The surface covered by this nanobody is built around a short, acidic loop, flanked by helices and a strand that offer both nonpolar and charged side chains. It belongs to a PadR family transcriptional regulator from Bacteroidota. Every structure and every effect on binding described here is computed, not measured.

Target sequence: MNESIGSLEETILLLVLVMQDEAYGVSVGEEYQKQTGKSISIPAIHTVLKRLEKKGFLTSTMGGATTERGGRKKRLFEITKSGYKIIADLRDTRNNLWKIAPQLNMA

Starting nanobody: EVQLVESGGGLVQPGRSLTLSCAASGSDILLKLMGWYRQAPGKQRELVAAISIFGTNYADSVKGRFTISRDNAKNSIYLQMNSLRPEDTALYYCARKSPMSRMPSYWGQGTQVTVSS

Backbone model:
């Protein structure tokens, strides 16, 4: 496990997982703002998505049209098994630390 | 190309059981939110059960009677339907959707379940 990801990359990977078949540049950026309250430019989202794909954590295909985009095809992103594993490992580490914290007060 | 193919429907008497199957092709379903929907004549499609790596969810009308399951090696999901009632008569669809959207992105063709005396 020599690859690491930053906080933004982790968040984007989680968003792609949650969004399933609806994750493309604009939709990921919109959902990022909705879930985190922070703004991010669409070019920055695309840069992160491309980097995650190059690292093997995402794949993409040209998908079908959506009504929200006026019927034009979009590049849809999907999380890979290795992408899921890296964010799941991060979640597990945080969960384990959270479980320890209350026990230190109660042991 | 993602394809979902349902099977296992049929005509059964009230109180009996059926198992529906959905074989997926073109995409691994392990990390996907999958579900069963049904549509009775003259009614809108409704969610019956959903499954993901995080758990399962059921419509109130089927809790305790229906069980959704997944076999990752066969890339398939199943719906075990016990204690069937005439009200369960419907066309049952396998579907895949985002939890963020109202409608599935992919649907199967449907399999008919008819419960009558």
């Amino acid at each position: 496990m020599n690859e690491s990801i930053g906080s933004l990359e982790e968040t984007i990977l989680l968003l792609v997982l949650v969004m399933q078949d609806e994750a493309y540049g604009v939709s990921v950026g919109e959902e990022y703002q909705k879930q985190t309250g922070k703004s991010i430019s669409i070019p920055a989202i695309h840069t992160v998505l491309k980097r995650l794909e190059k690292k093997g954590f995402l794949t993409s295909t040209m998908g079908g049209a959506t009504t929200e985009r006026g019927g034009r095809k979009k590049r849809l992103f999907e999380i890979t098994k290795s992408g899921y594993k890296i964010i799941a490992d991060l979640r597990d580490t945080r969960n384990n630390l959270w479980k320890i914290a209350p026990q230190l007060n109660m042991a | 190309e993602v394809q979902l193919v349902e099977s296992g429907g049929g005509l059964v008497q009230p109180g009996r059981s059926l198992t529906l199957s959905c074989a997926a092709s073109g995409s691994d379903i392990l990390l996907k939110l999958m579900g069963w929907y049904r549509q009775a004549p003259g009614k809108q499609r409704e969610l019956v059960a959903a499954i993901s790596i995080f758990g399962t969810n059921y419509a109130d009308s089927v809790k305790g009677r229906f069980t959704i399951s997944r076999d990752n090696a066969k890339n398939s999901i199943y719906l075990q339907m016990n204690s069937l009632r005439p009200e369960d008569t419907a066309l049952y669809y396998c579907a895949r959707k985002s939890p963020m959207s109202r409608m599935p992105s992919y649907w199967g063709q449907g399999t008919q379940v008819t419960v009558s005396s």

Residues are numbered sequentially along each chain, not by an antibody scheme. In the starting model, the binder's CDR1 forms salt bridges from Asp28 to target Lys81 and from Lys32 to target Glu78, while the backbones of its Leu31 and Leu33 hydrogen-bond to target Gln20. Binder Leu31 and Ile53, the latter in CDR2, rest against target Tyr84. In CDR3, Arg96 pairs with target Asp21, and Met100 lies against target Val18, Met19 and Glu31. Each step alters the best design so far, called the baseline, and is compared with it. The baseline's finer contacts vary somewhat between models.

Step 1 makes the substitution L31V, and predicted binding is weaker. Binder Leu31 leans on target Tyr84 while its backbone bonds to target Gln20. The variant cannot be placed reliably on the target, so its contacts are unknown. Valine is shorter and branches closer to the backbone, and may fail to reach the aromatic ring.

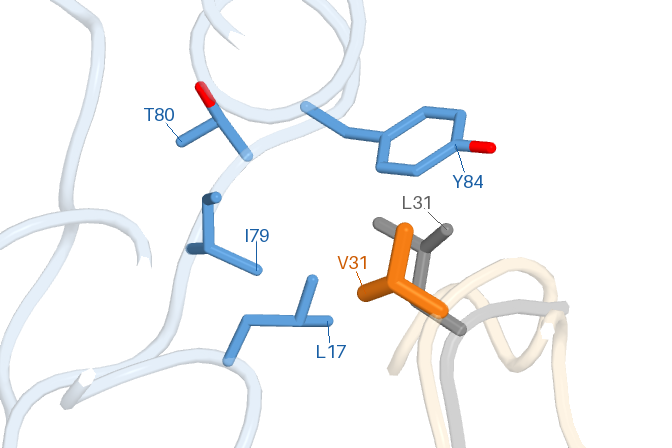
L31V is shown with the old side chain in gray, the new one in orange, and target Leu17, Ile79, Thr80 and Tyr84 in blue. These views use one predicted model apiece and draw its polar contacts as dashes; the description keeps to bonds found in a majority of the models.

Step 2, D28I, gives a poorer predicted binder. Isoleucine has no charge with which to replace the salt bridge from binder Asp28 to target Lys81. Losing that attraction is a plausible cause, although there is no dependable model of the new complex.

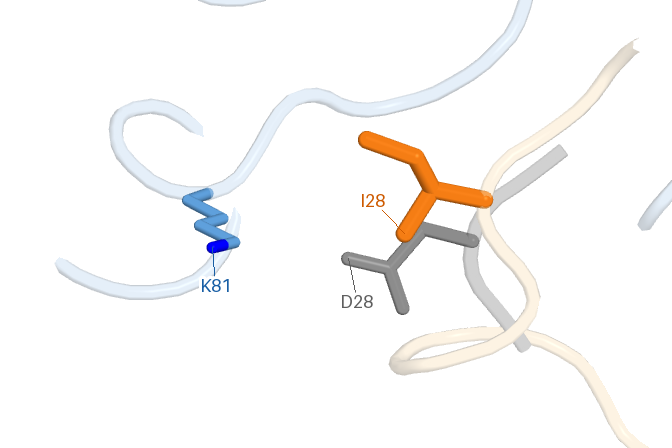
D28I is shown with target Lys81.

Step 3 combines K32R and S105K, a pair that is expected to hurt. In the baseline, binder Lys32 pairs with target Glu78, and binder Ser105 sits against target Asp21. Positive side chains might seem suited to these acidic partners, but both replacements are also larger. The variant's placement is uncertain, and neither substitution can be blamed alone.

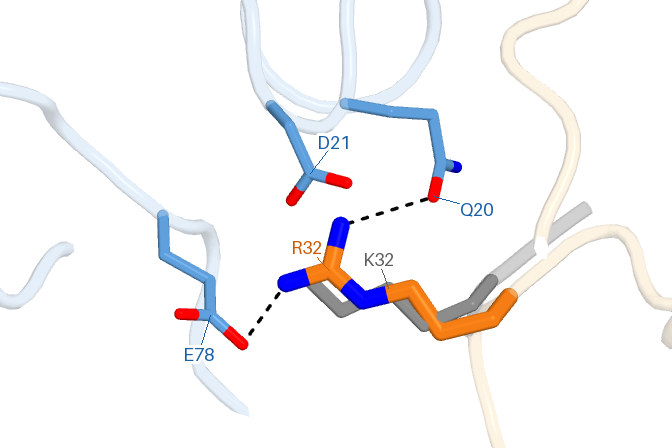
K32R is shown with target Gln20, Asp21 and Glu78.

Step 4 introduces L30E and M103R, and predicted binding is stronger. Binder Leu30 only grazes target Lys81, whereas glutamate lies against it and forms a salt bridge. Position 103 makes no consistent target contact as either residue. Elsewhere, binder Ser98 gains a hydrogen bond to target Glu22, and binder Pro99 shifts from target Val18 to Gln20. The new charge pair is a tempting explanation, but it is not tested separately. Both substitutions enter the baseline.

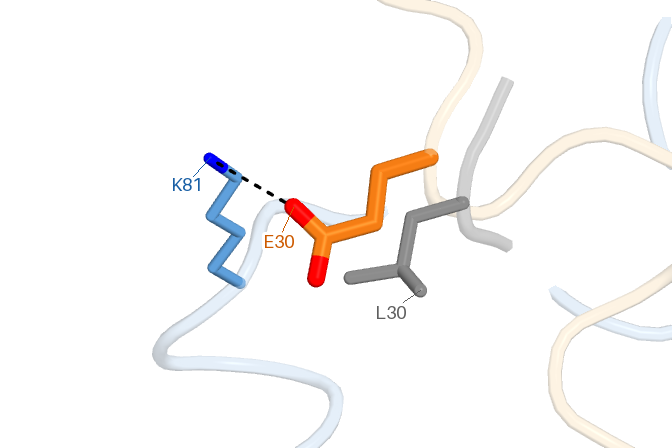
L30E is shown with target Lys81.

With K32H and L33Y, step 5 yields a poorer predicted binder. Binder Lys32 has salt bridges to target Asp21 and Glu78 in this baseline; histidine instead touches target Gln20 and hydrogen-bonds to Glu78. Binder Tyr33 merely brushes target Gln20, without the backbone hydrogen bond that leucine makes. Either loss could matter, and the baseline stands.

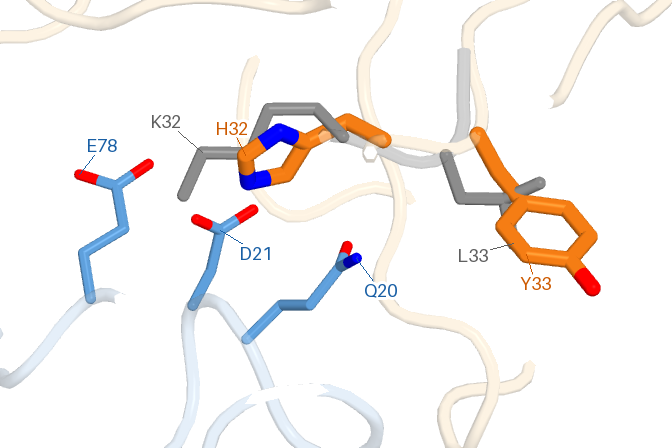
K32H and L33Y are shown with target Gln20, Asp21 and Glu78.

Step 6 takes K32H alone, which is also expected to hurt. Histidine rests against target Gln20, the salt bridges to target Asp21 and Glu78 disappear, and binder Ser105 loses a hydrogen bond to that aspartate. Being shorter than lysine and mostly neutral, histidine probably serves this acidic patch less well. The separate effect of L33Y remains unknown.

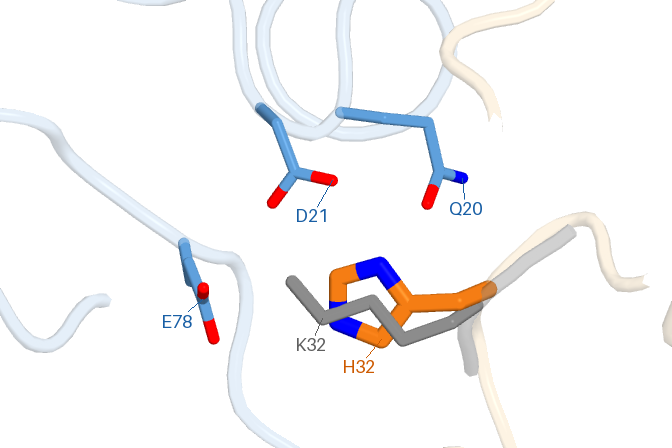
K32H is shown with target Gln20, Asp21 and Glu78.

In step 7, P99W leaves predicted binding about the same. Binder Pro99 contacts target Gln20, while tryptophan contacts target Val18. The much larger side chain appears to trade one contact for another without net benefit, and proline stays.

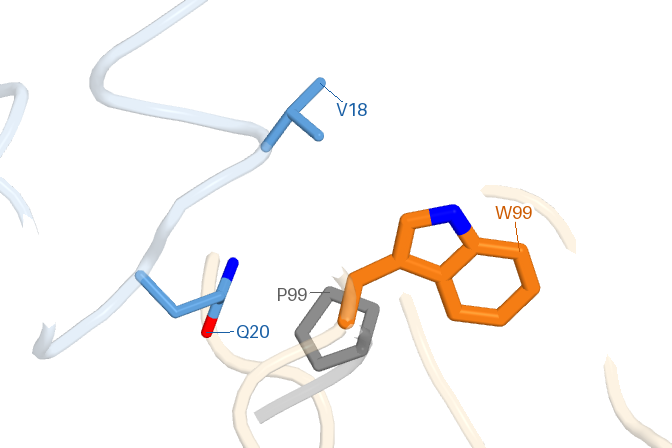
P99W is shown with target Val18 and Gln20.

Step 8 makes R96H, and predicted binding weakens. The salt bridge from binder Arg96 to target Asp21 gives way to simple packing against target Gln20 and Asp21. As at binder position 32, touching the acidic loop seems to be no substitute for matching its charge.

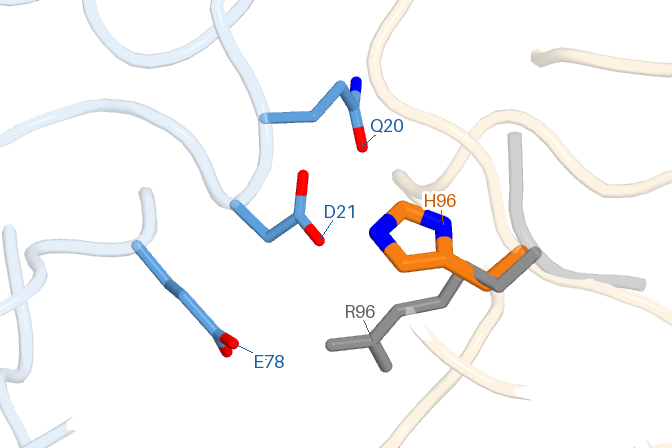
R96H is shown with target Gln20, Asp21 and Glu78.

Step 9 pairs D28W with R96K and produces a far poorer predicted binder. Both original residues form salt bridges, binder Asp28 with target Lys81 and binder Arg96 with target Asp21. Tryptophan removes a charge and adds bulk; lysine keeps its charge but lacks arginine's reach and broad hydrogen-bonding group. No trustworthy bound arrangement emerges, and their shares in the result cannot be separated.

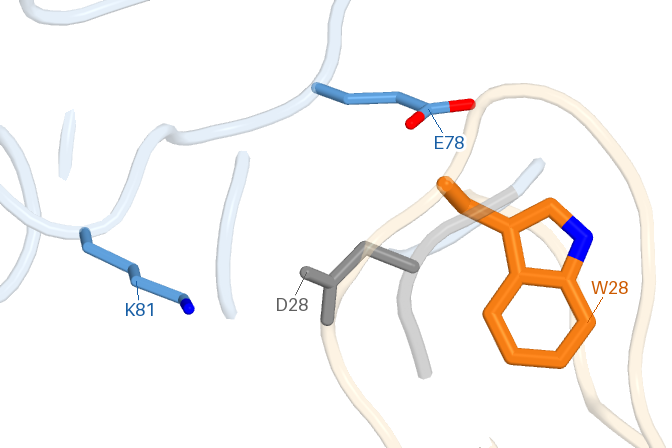
D28W is shown with target Glu78 and Lys81, with the variant laid onto the earlier design's pose.

Step 10 brings L31D and K97R, and predicted binding is much weaker. Binder Leu31 nestles among target Ile79, Lys81 and Tyr84, while binder Lys97 hardly reaches target Gln20 and Asp21. Placing a carboxylate in leucine's largely nonpolar setting could be costly. That remains an inference, since two residues change and the variant has no reliable placement.

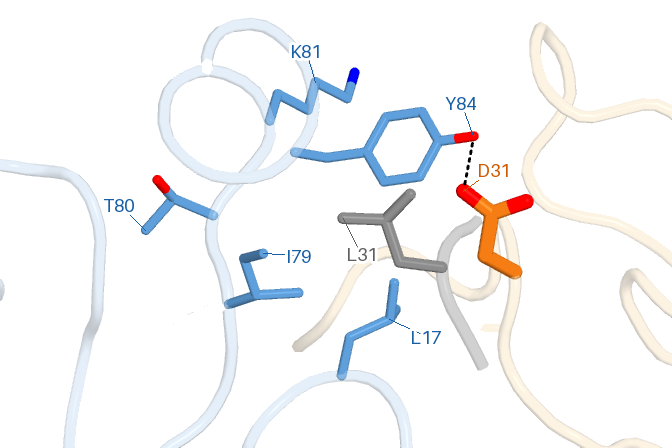
L31D is shown with target Leu17, Ile79, Thr80, Lys81 and Tyr84.

Step 11, M100L, is expected to help. Binder Met100 lies across target Met19, Glu22 and Glu31, whereas leucine settles against target Val18 and Glu31. Nearby, binder Ser98 leaves target Glu22, contacts Met19 and Gln20, and hydrogen-bonds to the Val18 backbone. A compact, branched hydrophobic side chain may fit this site more snugly than flexible methionine. Leu100 is carried forward.

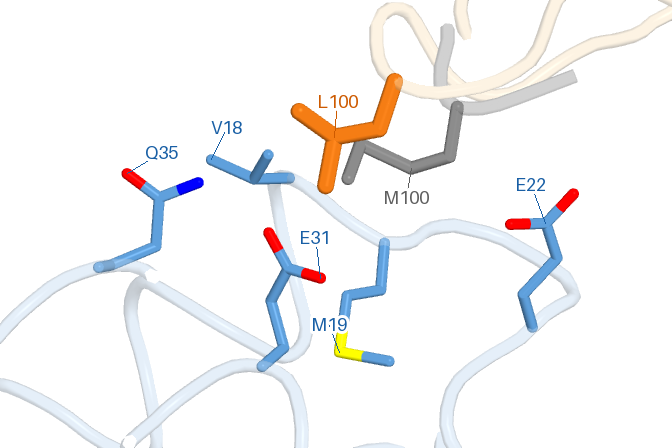
M100L is shown with target Val18, Met19, Glu22, Glu31 and Gln35.

In step 12, R96L and L100N together make a far poorer predicted binder. Leucine cannot reproduce the salt bridge from binder Arg96 to target Asp21, and asparagine puts a polar amide where binder Leu100 meets target Val18. Either mismatch could contribute, but the modelled complex is too uncertain to show the new contacts.

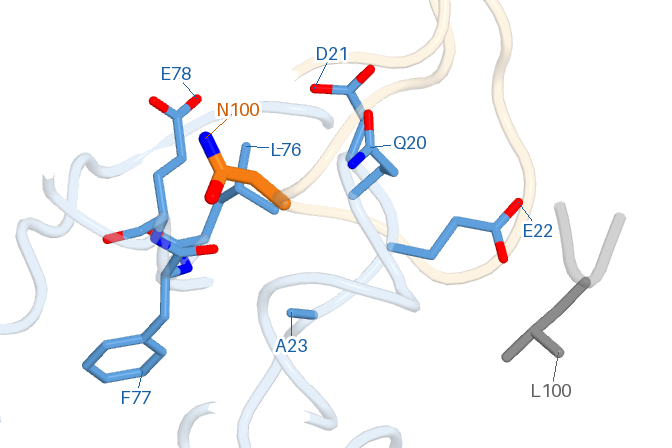
L100N is shown with the variant laid onto the earlier design's pose, and the target residues drawn include Gln20, Asp21, Glu22 and Glu78.

Step 13 makes K97I, and the result is a better predicted binder. Both lysine and isoleucine only skim target Gln20, so direct contacts do not explain the gain. Elsewhere, binder Leu31 picks up contact with target Lys81, while binder Ser98 moves its hydrogen bond from the backbone of target Val18 to that of Gln20. An indirect effect on the shape of CDR3 is possible. Ile97 joins the baseline.

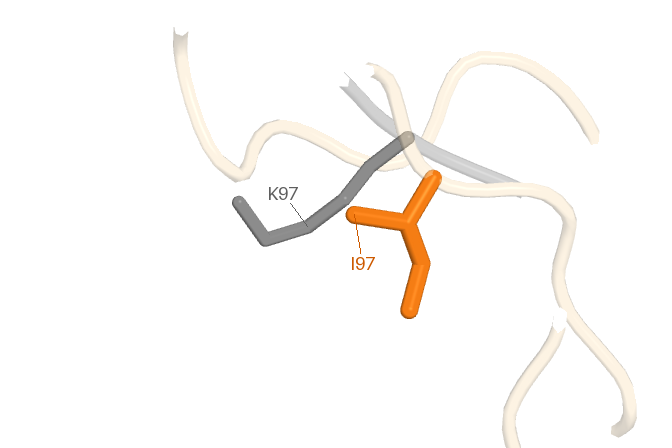
K97I is shown with no target residue close enough to be drawn.

Step 14 applies R96H to this newer baseline, and predicted binding is again weaker. This time histidine hydrogen-bonds to target Gln20 and Asp21 as well as touching them, but the salt bridge to Asp21 is still lost. The same outcome in two backgrounds supports the inference that arginine's charge and reach matter here.

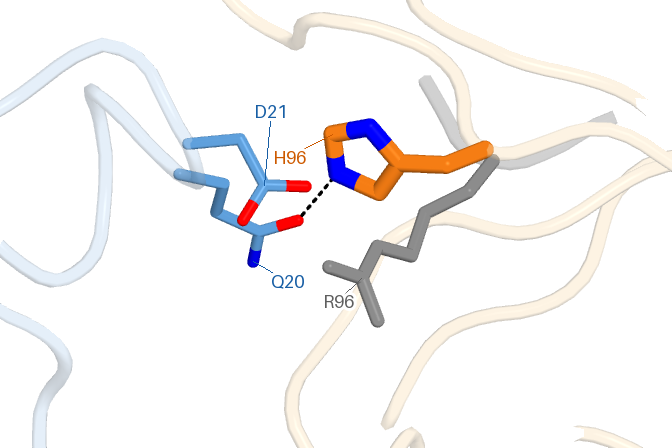
R96H is shown with target Gln20 and Asp21.

Step 15 combines I53V and S98K, with predicted binding essentially unchanged. Binder Val53 keeps isoleucine's contact with target Tyr84. Binder Lys98 gives up serine's hydrogen bond to the target Gln20 backbone and lies against target Asp21 and Glu22 without forming a salt bridge. The substitutions may each be neutral or may offset one another. Neither is kept.

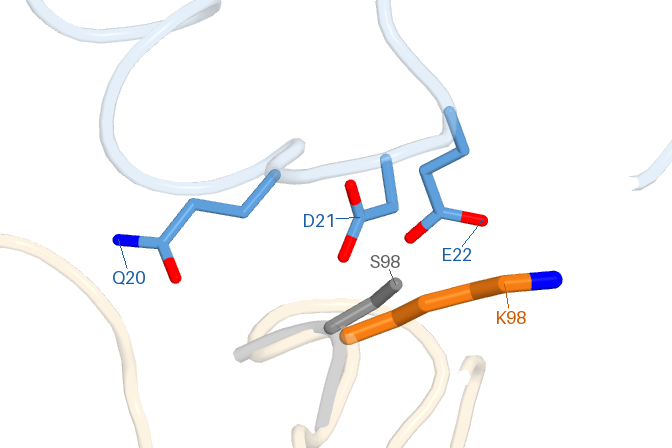
S98K is shown with target Gln20, Asp21 and Glu22.

Step 16, L100Y, is expected to hurt greatly. Tyrosine preserves the hydrogen bond between the backbones of binder residue 100 and target Val18, but trades packing on Val18 for target Met19 and adds a hydrogen bond to target Glu31. The large ring may fit poorly where leucine sits well, although the contacts alone do not explain so large a drop.

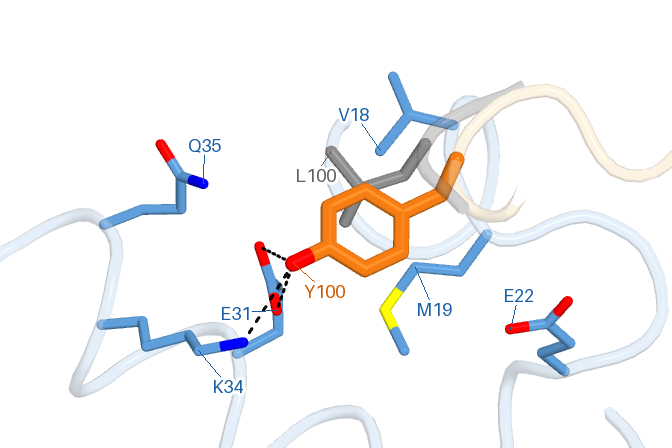
L100Y is shown with target Val18, Met19, Glu22, Glu31, Lys34 and Gln35.

Step 17 makes L31Q and gives a poorer predicted binder. Glutamine retains the backbone hydrogen bond to target Gln20 and the contact with target Tyr84, but no longer packs against target Lys81. Taken with the valine variant, this suggests that the site favors both leucine's length and its nonpolar character.

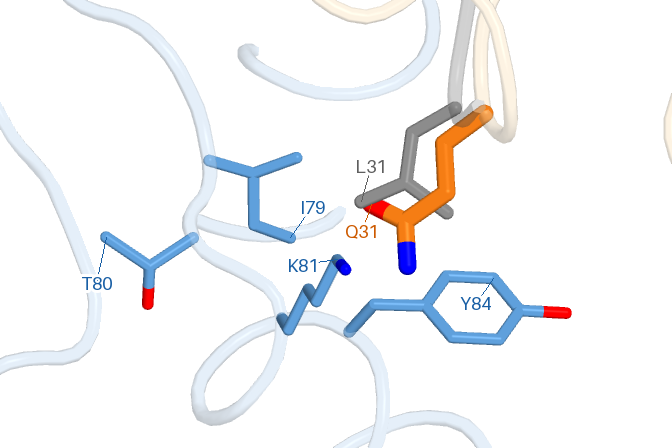
L31Q is shown with target Ile79, Thr80, Lys81 and Tyr84.

The best design of the series is the baseline set in step 13, which carries L30E, K97I, M100L and M103R. It is a far better predicted binder than the start, and its interface is modelled with moderate confidence.

Final nanobody: EVQLVESGGGLVQPGRSLTLSCAASGSDIELKLMGWYRQAPGKQRELVAAISIFGTNYADSVKGRFTISRDNAKNSIYLQMNSLRPEDTALYYCARISPLSRRPSYWGQGTQVTVSS

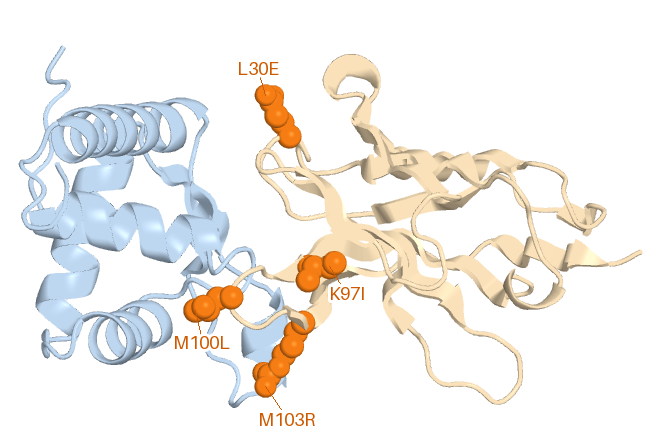
The whole final complex is shown with the target in pale blue, the binder in pale orange, and the side chains that differ from the start as orange spheres.

Against this target, the predictions favor matched charges at specific sites. On the binder, Arg96 meets target Asp21, Lys32 meets target Glu78, and Asp28 meets target Lys81. Binder Glu30 also pairs with that lysine, although its predicted benefit is seen only together with Arg103. The backbones of binder residues 31 and 33 hold target Gln20, while binder Ser98, Ser101, Ser105 and Tyr106 line the acidic loop.

They also favor medium-sized aliphatic side chains, with leucine at binder position 31 against target Lys81 and Tyr84, and at position 100 against target Val18 and Glu31. Isoleucine is preferred to lysine at binder position 97 despite making little contact. There appears to be more freedom at position 99, and at 53 and 98 when changed together.

The changes to avoid, by these predictions, are histidine at binder positions 32 and 96, loss of the acid at 28, a shorter or polar residue at 31, and a bulky tyrosine at 100. In these models, a new hydrogen bond does not make up for a lost salt bridge or a poorer nonpolar fit.